A helical minibinder against archaeal ribosomal protein uS15

An arginine stood out on the helical binding face of archaeal small ribosomal subunit protein uS15, offering both a charged tip for polar partners and a long aliphatic stem for packing. The gains, losses and unchanged results described here were all estimated by computation, as were the structures, and none was measured.

Target sequence: MARMHTRKRGRSGSKKVYGVQPSWIQYSKDEVINTIVNLKKSGVPPSVIGIKLRDQYGIPTVKAVLGMKLGKVLSEKGLKDDVPEDLGNLIKRYNNVAKHVELNPKDQANKRGRDLIMAKMLRLVKYYKRTGVLDEKWNLSKVLR

Starting binder, 80 residues: GLSPEEALRRLTRRMAALYEEIFEEFAREVRGRSGEGLEEAVDQLREVIFYLGKKNGLPPREAARFFEYYSRRLREAAAQ

Modelled complex:
């Protein structure tokens, strides 16, 4: 049953800076799914996919339209990443800085930055293992440089 | 090069600066916590200190001194 807050209209339309579509245009479930898949395949991170759907397509949440979360949609299409996006971003940052440090072993500033990223990753991995998002046997060292 | 003693002193100073910056983040996150939440944060701090200490060549006894120092400060910060 649709919960009708009919007294609410779309957001302020005249001051929209984003969005190429009017907020009242409806998209079919298949159109939303195809948009998600195309954005993911073009390299758009899941968090940004959600933002683009809201701002450019007028879709407030994937769950409201599809009845499932964005992550489940990507999983069903075989596009789900192996780790949560925030951890994956830290891993990428760590590997980039570590590569630089390998080439420039005396660069103490980048060694410090590398170690700060490591501290953040260790904490996040422990959190995700405790909450069940990562398997307890998941191994951070296997994905680092 | 540097003598082993001078090298250790320089390493210890670098580790102190690194651990202090890491600690500040821990302290902000633990403020007002007690019990299980605080003990989880202390355990996370232990892991970070010993991991980065070993990675940087800090002797285990020096890493233990840092952990004792920063765990005490973390508990004090949580009590605020």
């Amino acid at each position: 049953m649709a919960r009708m807050h009919t007294r609410k209209r779309g957001r302020s339309g005249s001051k929209k800076v984003y969005g190429v579509q009017p907020s009242w245009i409806q998209y079919s479930k298949d159109e939303v799914i195809n948009t998600i898949v195309n954005l993911k395949k073009s390299g758009v991170p899941p968090s940004v996919i959600g933002i683009k759907l809201r701002d450019q397509y007028g879709i407030p949440t994937v769950k409201a339209v599809l009845g499932m979360k964005l992550g489940k949609v990507l999983s069903e299409k075989g596009l789900k990443d192996d780790v949560p996006e925030d951890l994956g971003n830290l891993i990428k940052r760590y590997n980039n800085v570590a590569k630089h440090v390998e080439l420039n072993p005396k660069d103490q500033a980048n060694k410090r930055g590398r170690d700060l990223i490591m501290a953040k990753m260790l904490r996040l991995v422990k959190y995700y293992k405790r909450t069940g998002v990562l398997d307890e046997k998941w191994n951070l060292s296997k994905v680092l440089r | 090069g540097l003598s082993p003693e001078e090298a250790l002193r320089r390493l210890t100073r670098r580790m102190a600066a690194l651990y202090e910056e890491i600690f500040e983040e821990f302290a902000r996150e633990v403020r007002g916590r007690s019990g299980e939440g605080l003990e989880e944060a202390v355990d996370q701090l232990r892991e970070v200190i010993f991991y980065l200490g070993k990675k940087n060549g800090l002797p285990p006894r020096e890493a233990a001194r840092f952990f004792e120092y920063y765990s005490r400060r973390l508990r004090e910060a949580a009590a605020q």

That arginine, target R123, lay between a largely nonpolar patch (L116, M118, A119, L122) and the basic residues K126 and R130. The binder covered this face with its first two helices. Each step made substitutions in the incumbent, the best binder design up to that point, and these were carried forward only where stated.

Step 1. The substitutions were E to W at position 29 and D to N at position 43, whose acids had formed salt bridges with target R123 and K126, respectively. The variant was predicted to bind far worse. It could not be placed reliably on the target, plausibly because neither replacement could balance the positive charge opposite.

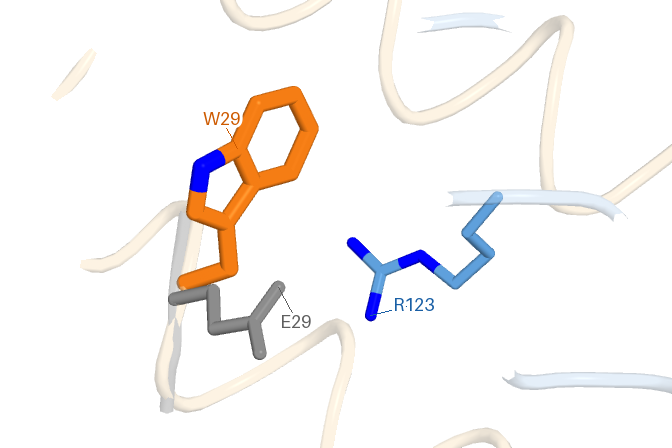
E to W at position 29 beside target R123, overlaid on the incumbent's pose, with the old side chain gray, the new one orange and the target blue. The close-ups each come from a single predicted structure, whose polar contacts are dashed; the text follows the consensus of the predictions, so the two can differ.

Step 2. E to I at position 21 accompanied K to G at position 55. Binder E21 had paired with target R112 and touched L116, while K55 had hydrogen-bonded to target Y94, close to the like charge of R114. The modelled interaction became much weaker, with no dependable binding geometry. Lost polar contacts, or glycine's tendency to loosen a helix, may have outweighed any relief from repulsion.

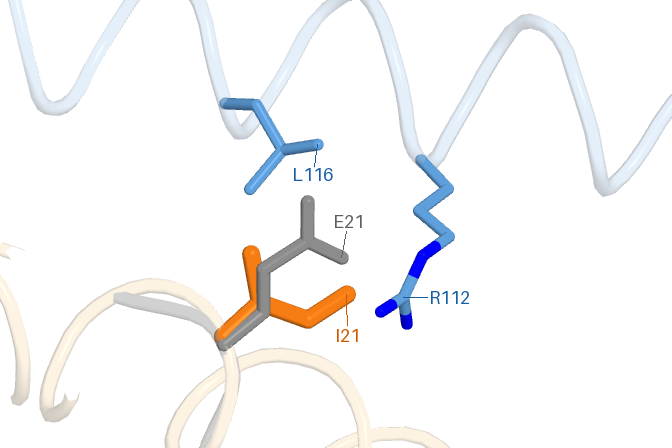
E to I at position 21, superimposed on the incumbent, with target R112 and L116.

Step 3. Binder I22, resting against target L116 and A119, and E47, paired with target K126, were changed together: I to V at position 22 and E to G at position 47. This was expected to reduce affinity sharply. No credible complex emerged; looser packing, a missing salt bridge and a more flexible helix were all possible causes.

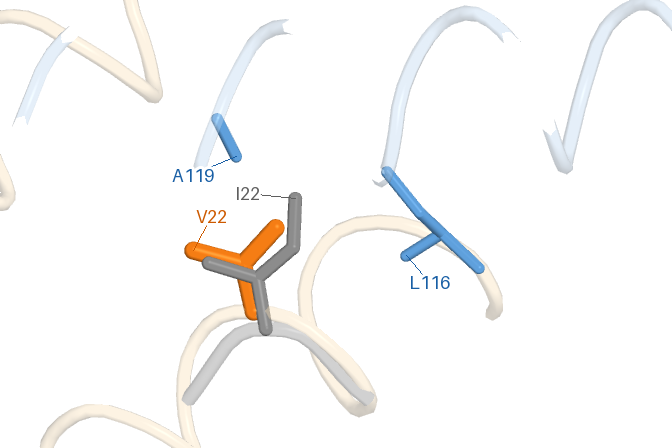
I to V at position 22, in the incumbent's pose, with target L116 and A119.

Step 4. In the first helix, A to V at position 17 came with L to Y at position 18. The alanine had only grazed target R112, whereas the leucine had lain against D115 and L116. By the score the variant was far inferior, and its placement was uncertain. Tyrosine may have been too bulky here, and valine generally suits helices less well than alanine.

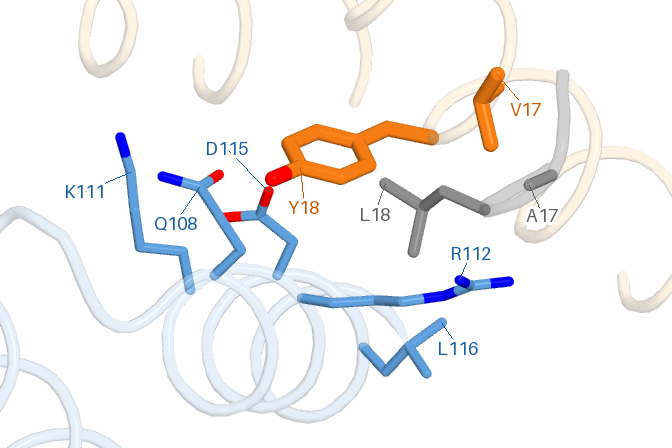
L to Y at position 18 and A to V at position 17, with target Q108, K111, R112, D115 and L116.

Step 5. F to E at position 26 and L to H at position 52 replaced a ring lying on target R123 and a leucine touching target D115 and M118. Predicted binding fell steeply, leaving no trustworthy arrangement. Although glutamate could in principle pair with arginine, the result suggested a need for nonpolar packing at one or both positions.

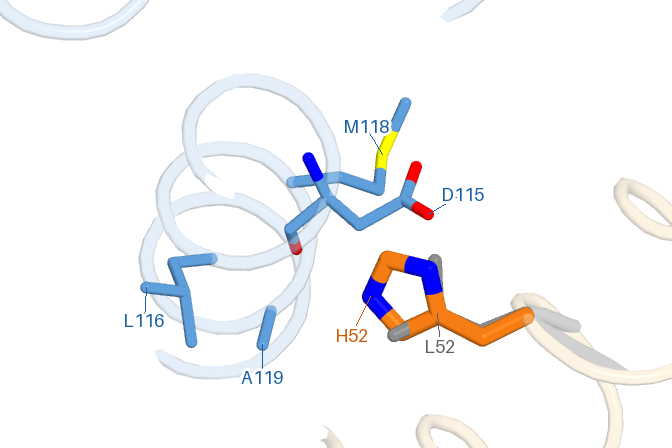
L to H at position 52, overlaid on the incumbent, with target D115, L116, M118 and A119.

Step 6. E to Y at position 40 was combined with Y to H at position 51. Binder E40 had lain against target R130 in a salt bridge, and Y51 had covered target M118 and L122. The variant was predicted to bind better and became the incumbent. Y40 packed against target K126 and R130 and hydrogen-bonded to the Y127 backbone, H51 kept the old tyrosine's partners, and binder Q44 gained a hydrogen bond to the R123 backbone. A ring spread across the stems of basic residues offered a likely explanation, though neither substitution was tested alone.

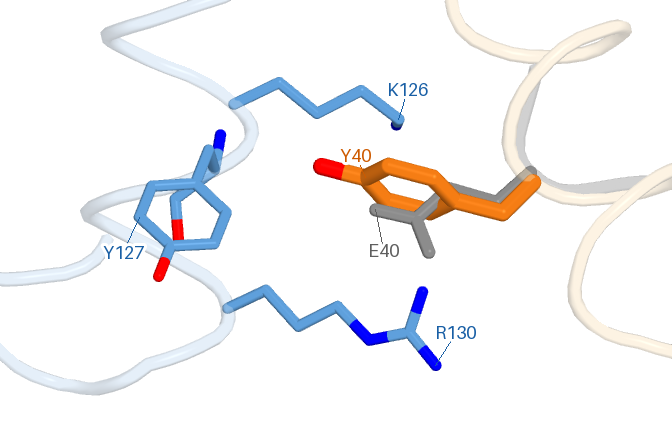
E to Y at position 40, with target K126, Y127 and R130.

Step 7. This step made R to S at position 14, E to W at position 29 and Y to W at position 40. The old residues had, respectively, brushed target Q108, paired with R123, and engaged K126, Y127 and R130. A large loss of affinity was expected, and no binding mode was well supported. As in step 1, removing the E29 salt bridge was a suspect, but so was the larger ring at position 40.

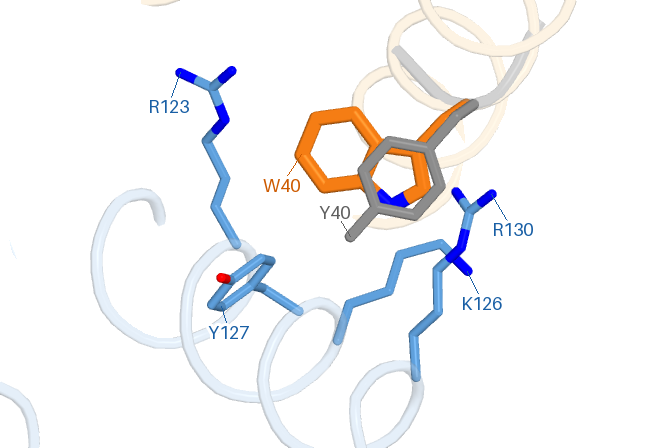
Y to W at position 40, in the incumbent's pose, with target R123, K126, Y127 and R130.

Step 8. F to M at position 26 and H to Y at position 51 altered one side chain on target R123 and another on M118 and L122. The modelled interaction stayed about as strong, so the incumbent remained. Both replacements kept those partners; binder V48 gained contact with R123, while Q44 lost a hydrogen bond to it. Methionine seemed an adequate stand-in for phenylalanine, and either ring appeared acceptable at position 51.

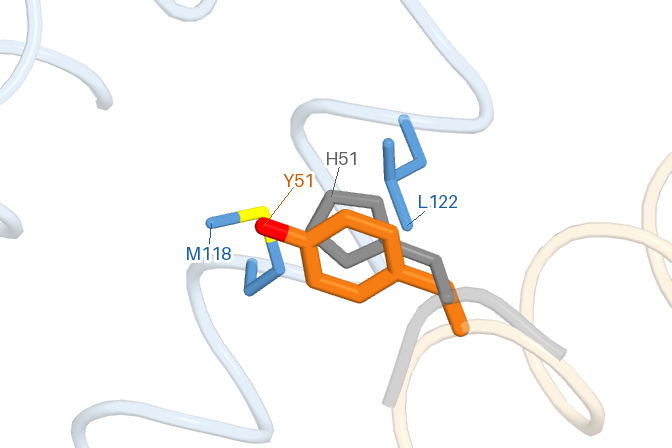
H to Y at position 51, with target M118 and L122.

Step 9. Q to W at position 44 was paired with L to K at position 52. The glutamine had hydrogen-bonded to target R123 and leaned on both it and K126; the leucine had met target D115 and M118. The design proved greatly inferior by the score and lacked a reliable docked structure. Tryptophan may have crowded the interface, or lysine may have been costly to bury, even near D115.

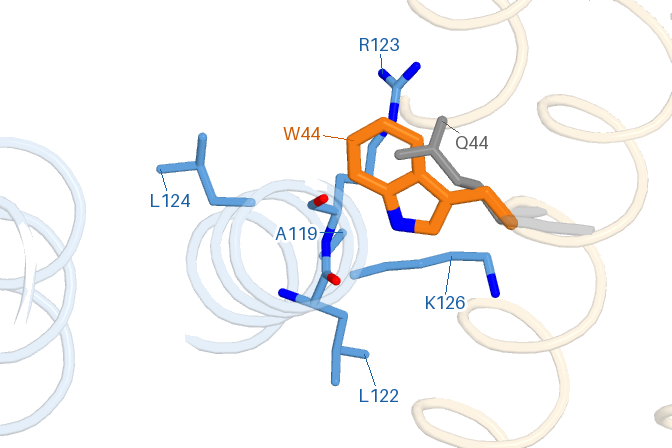
Q to W at position 44, superimposed on the incumbent, with target A119, L122, R123, L124 and K126.

Step 10. The substitutions were F to V at position 26, Y to P at position 40 and V to D at position 48. In that order, the old residues had contacted target R123, the K126, Y127 and R130 group, and A119 with L122. Binding was predicted to be much worse, with no convincing complex. Proline within a helix, a carboxylate facing nonpolar surface and valine's short reach could each have contributed.

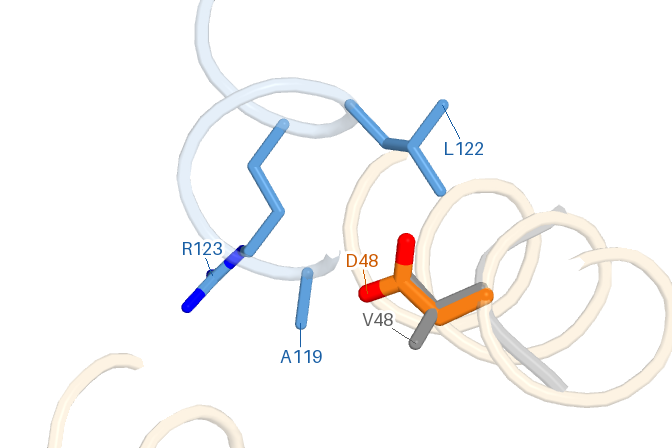
V to D at position 48, overlaid on the incumbent, with target A119, L122 and R123.

Step 11. F to M at position 26 came with Y to F at positions 40 and 70. Binder F26 had touched target R123, Y40 had engaged target K126, Y127 and R130, and Y70, in the third helix, had made no lasting target contact. The combination was expected to enhance affinity, and all three were carried forward. M26 stayed on R123, and F40 traded the backbone hydrogen bond for packing against Y127. As in step 8, binder V48 reached R123 and Q44 lost a hydrogen bond to it. Since that step had included M26 without benefit, the nonpolar ring at position 40 was a plausible cause, although F70, still without steady contact, might have acted through the fold.

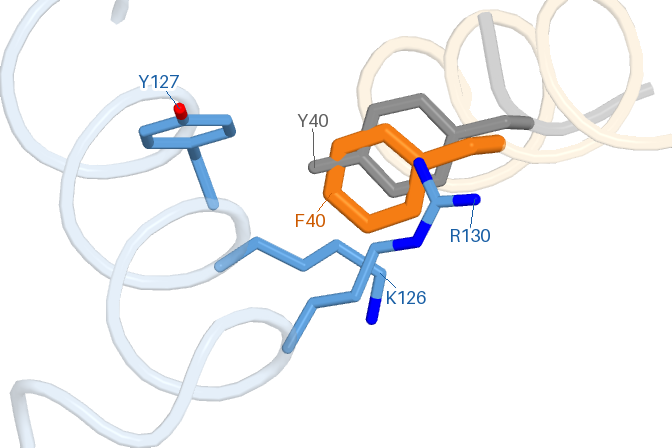
Y to F at position 40, with target K126, Y127 and R130.

Step 12. Q to I at position 44 joined V to D at position 48. The glutamine had packed against target R123 and K126 and hydrogen-bonded to the R123 backbone; the valine had sat on target A119, L122 and R123. The modelled interaction weakened drastically, and the binder's position became uncertain. Burying aspartate was again a likely penalty, as in step 10, though inseparable from the loss of the glutamine.

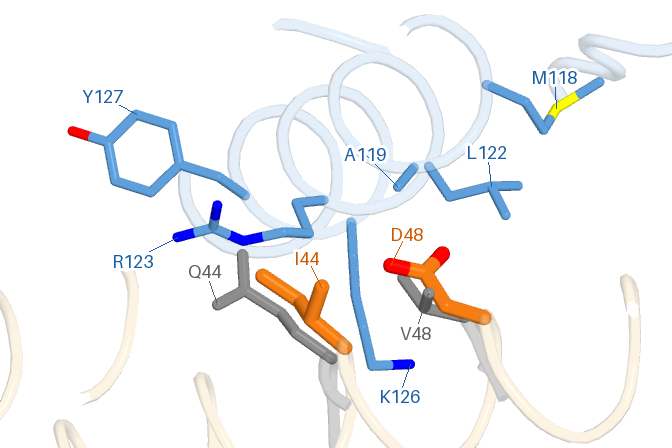
Q to I at position 44 and V to D at position 48, in the incumbent's pose, with target residues including A119, L122, R123 and K126.

Step 13. G to E at position 37, H to Y at position 51 and K to M at position 55 were made together. The glycine had lacked a steady partner, the histidine had covered target M118 and L122, and the lysine had hydrogen-bonded to target Y94 near R114. The variant was about level by the score and was not kept. E37 formed a salt bridge with target R130, Y51 retained the packing, and M55 lay against target D115, giving up the Y94 bond. These changes may have cancelled, or each mattered little.

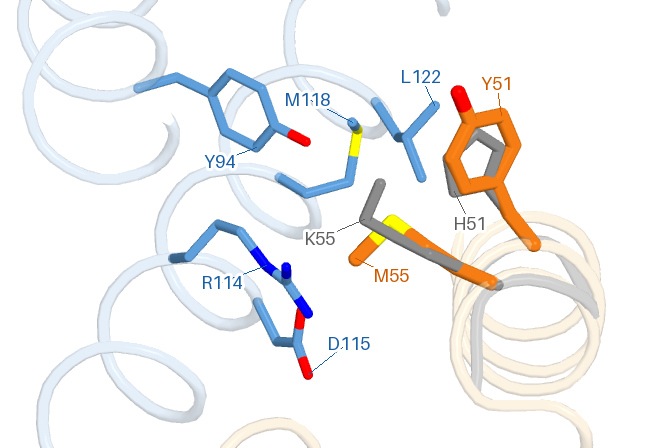
K to M at position 55 and H to Y at position 51, with target Y94, R114, D115, M118 and L122.

Step 14. F to E at position 40 and V to I at position 48 replaced the ring on target K126, Y127 and R130 and the valine on target A119, L122 and R123. The result was predicted to bind worse. E40 made only a salt bridge with R130, I48 kept the valine's partners, and binder K55 gained packing against target R114. The ion pair probably repaid less than the ring had supplied, although isoleucine's extra bulk could also have mattered.

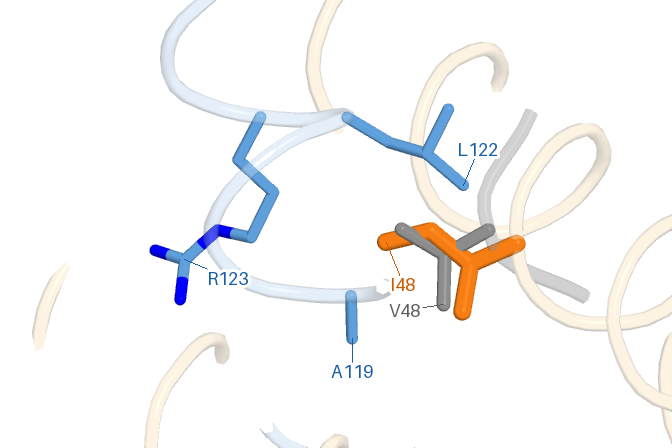
V to I at position 48, with target A119, L122 and R123.

Step 15. This step combined R to L at position 14, F to Q at position 40 and Q to T at position 44. The arginine had skimmed target Q108, the ring had covered K126, Y127 and R130, and the glutamine had engaged R123 and K126. These substitutions were expected to reduce affinity. L14 remained marginal, Q40 packed and hydrogen-bonded with R130 alone, and T44 kept its packing but not the bond to the R123 backbone. Binder V48 also lost R123. Thinner coverage apparently outweighed a salt bridge gained between binder D43 and target K126.

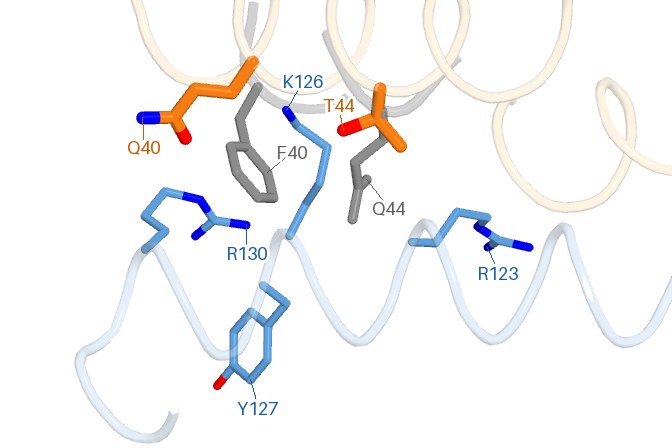
Q to T at position 44 and F to Q at position 40, with target R123, K126, Y127 and R130.

Step 16. E to Q at position 21, M to Q at position 26 and N to I at position 56 altered the salt-bridge partner of target R112, a packing partner of R123 and the hydrogen-bond donor to D115. The modelled interaction grew far weaker. With no dependable structure to inspect, the loss of any of these contacts remained a possible cause.

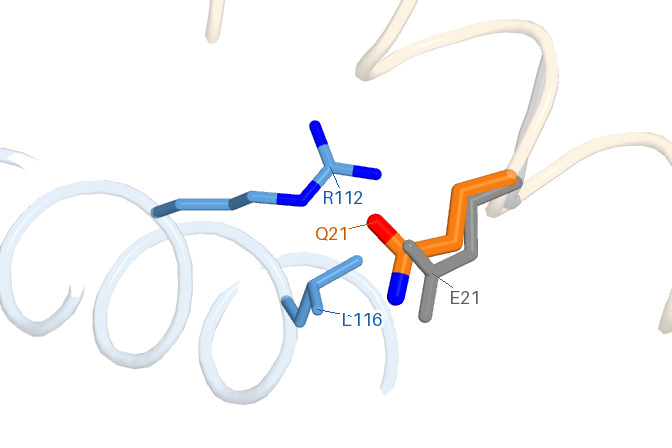
E to Q at position 21, superimposed on the incumbent, with target R112 and L116.

The best design overall came from step 11 and was predicted to bind far better than the start, with a confidently modelled interface. It differed from the start in carrying M26, F40, H51 and F70.

Final binder: GLSPEEALRRLTRRMAALYEEIFEEMAREVRGRSGEGLEFAVDQLREVIFHLGKKNGLPPREAARFFEYFSRRLREAAAQ

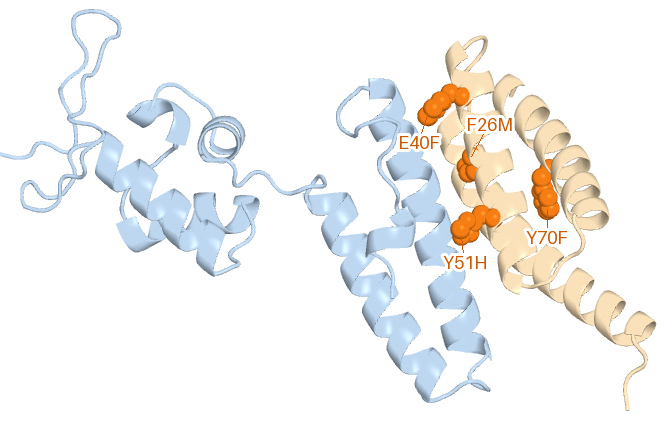
The whole final complex, with the target pale blue, the binder pale orange and side chains differing from the start as orange spheres.

The predictions favored a nonpolar centre, with binder L18, I22, V48 and L52 covering target L116, M118, A119 and L122. Target R123 was best accommodated by methionine or phenylalanine at position 26, an acid at 29 and a glutamine at 44 able to reach its backbone. At position 40, designs with phenylalanine or tyrosine against target K126, Y127 and R130 fared better than those with glutamate or glutamine. Position 51 accepted histidine or tyrosine. Around the rim, binder E21, E25 and E47 paired with target R112, K120 and K126, while K55 and N56 hydrogen-bonded to target Y94 and D115.

Because substitutions always came in groups, the cautions were inferences too. The predictions disfavored charge at positions 26, 48 and 52, larger side chains at 18 and 44, tryptophan at 29 or 40, new glycine or proline in the second helix, and removal of the acids at 21, 29 and 47.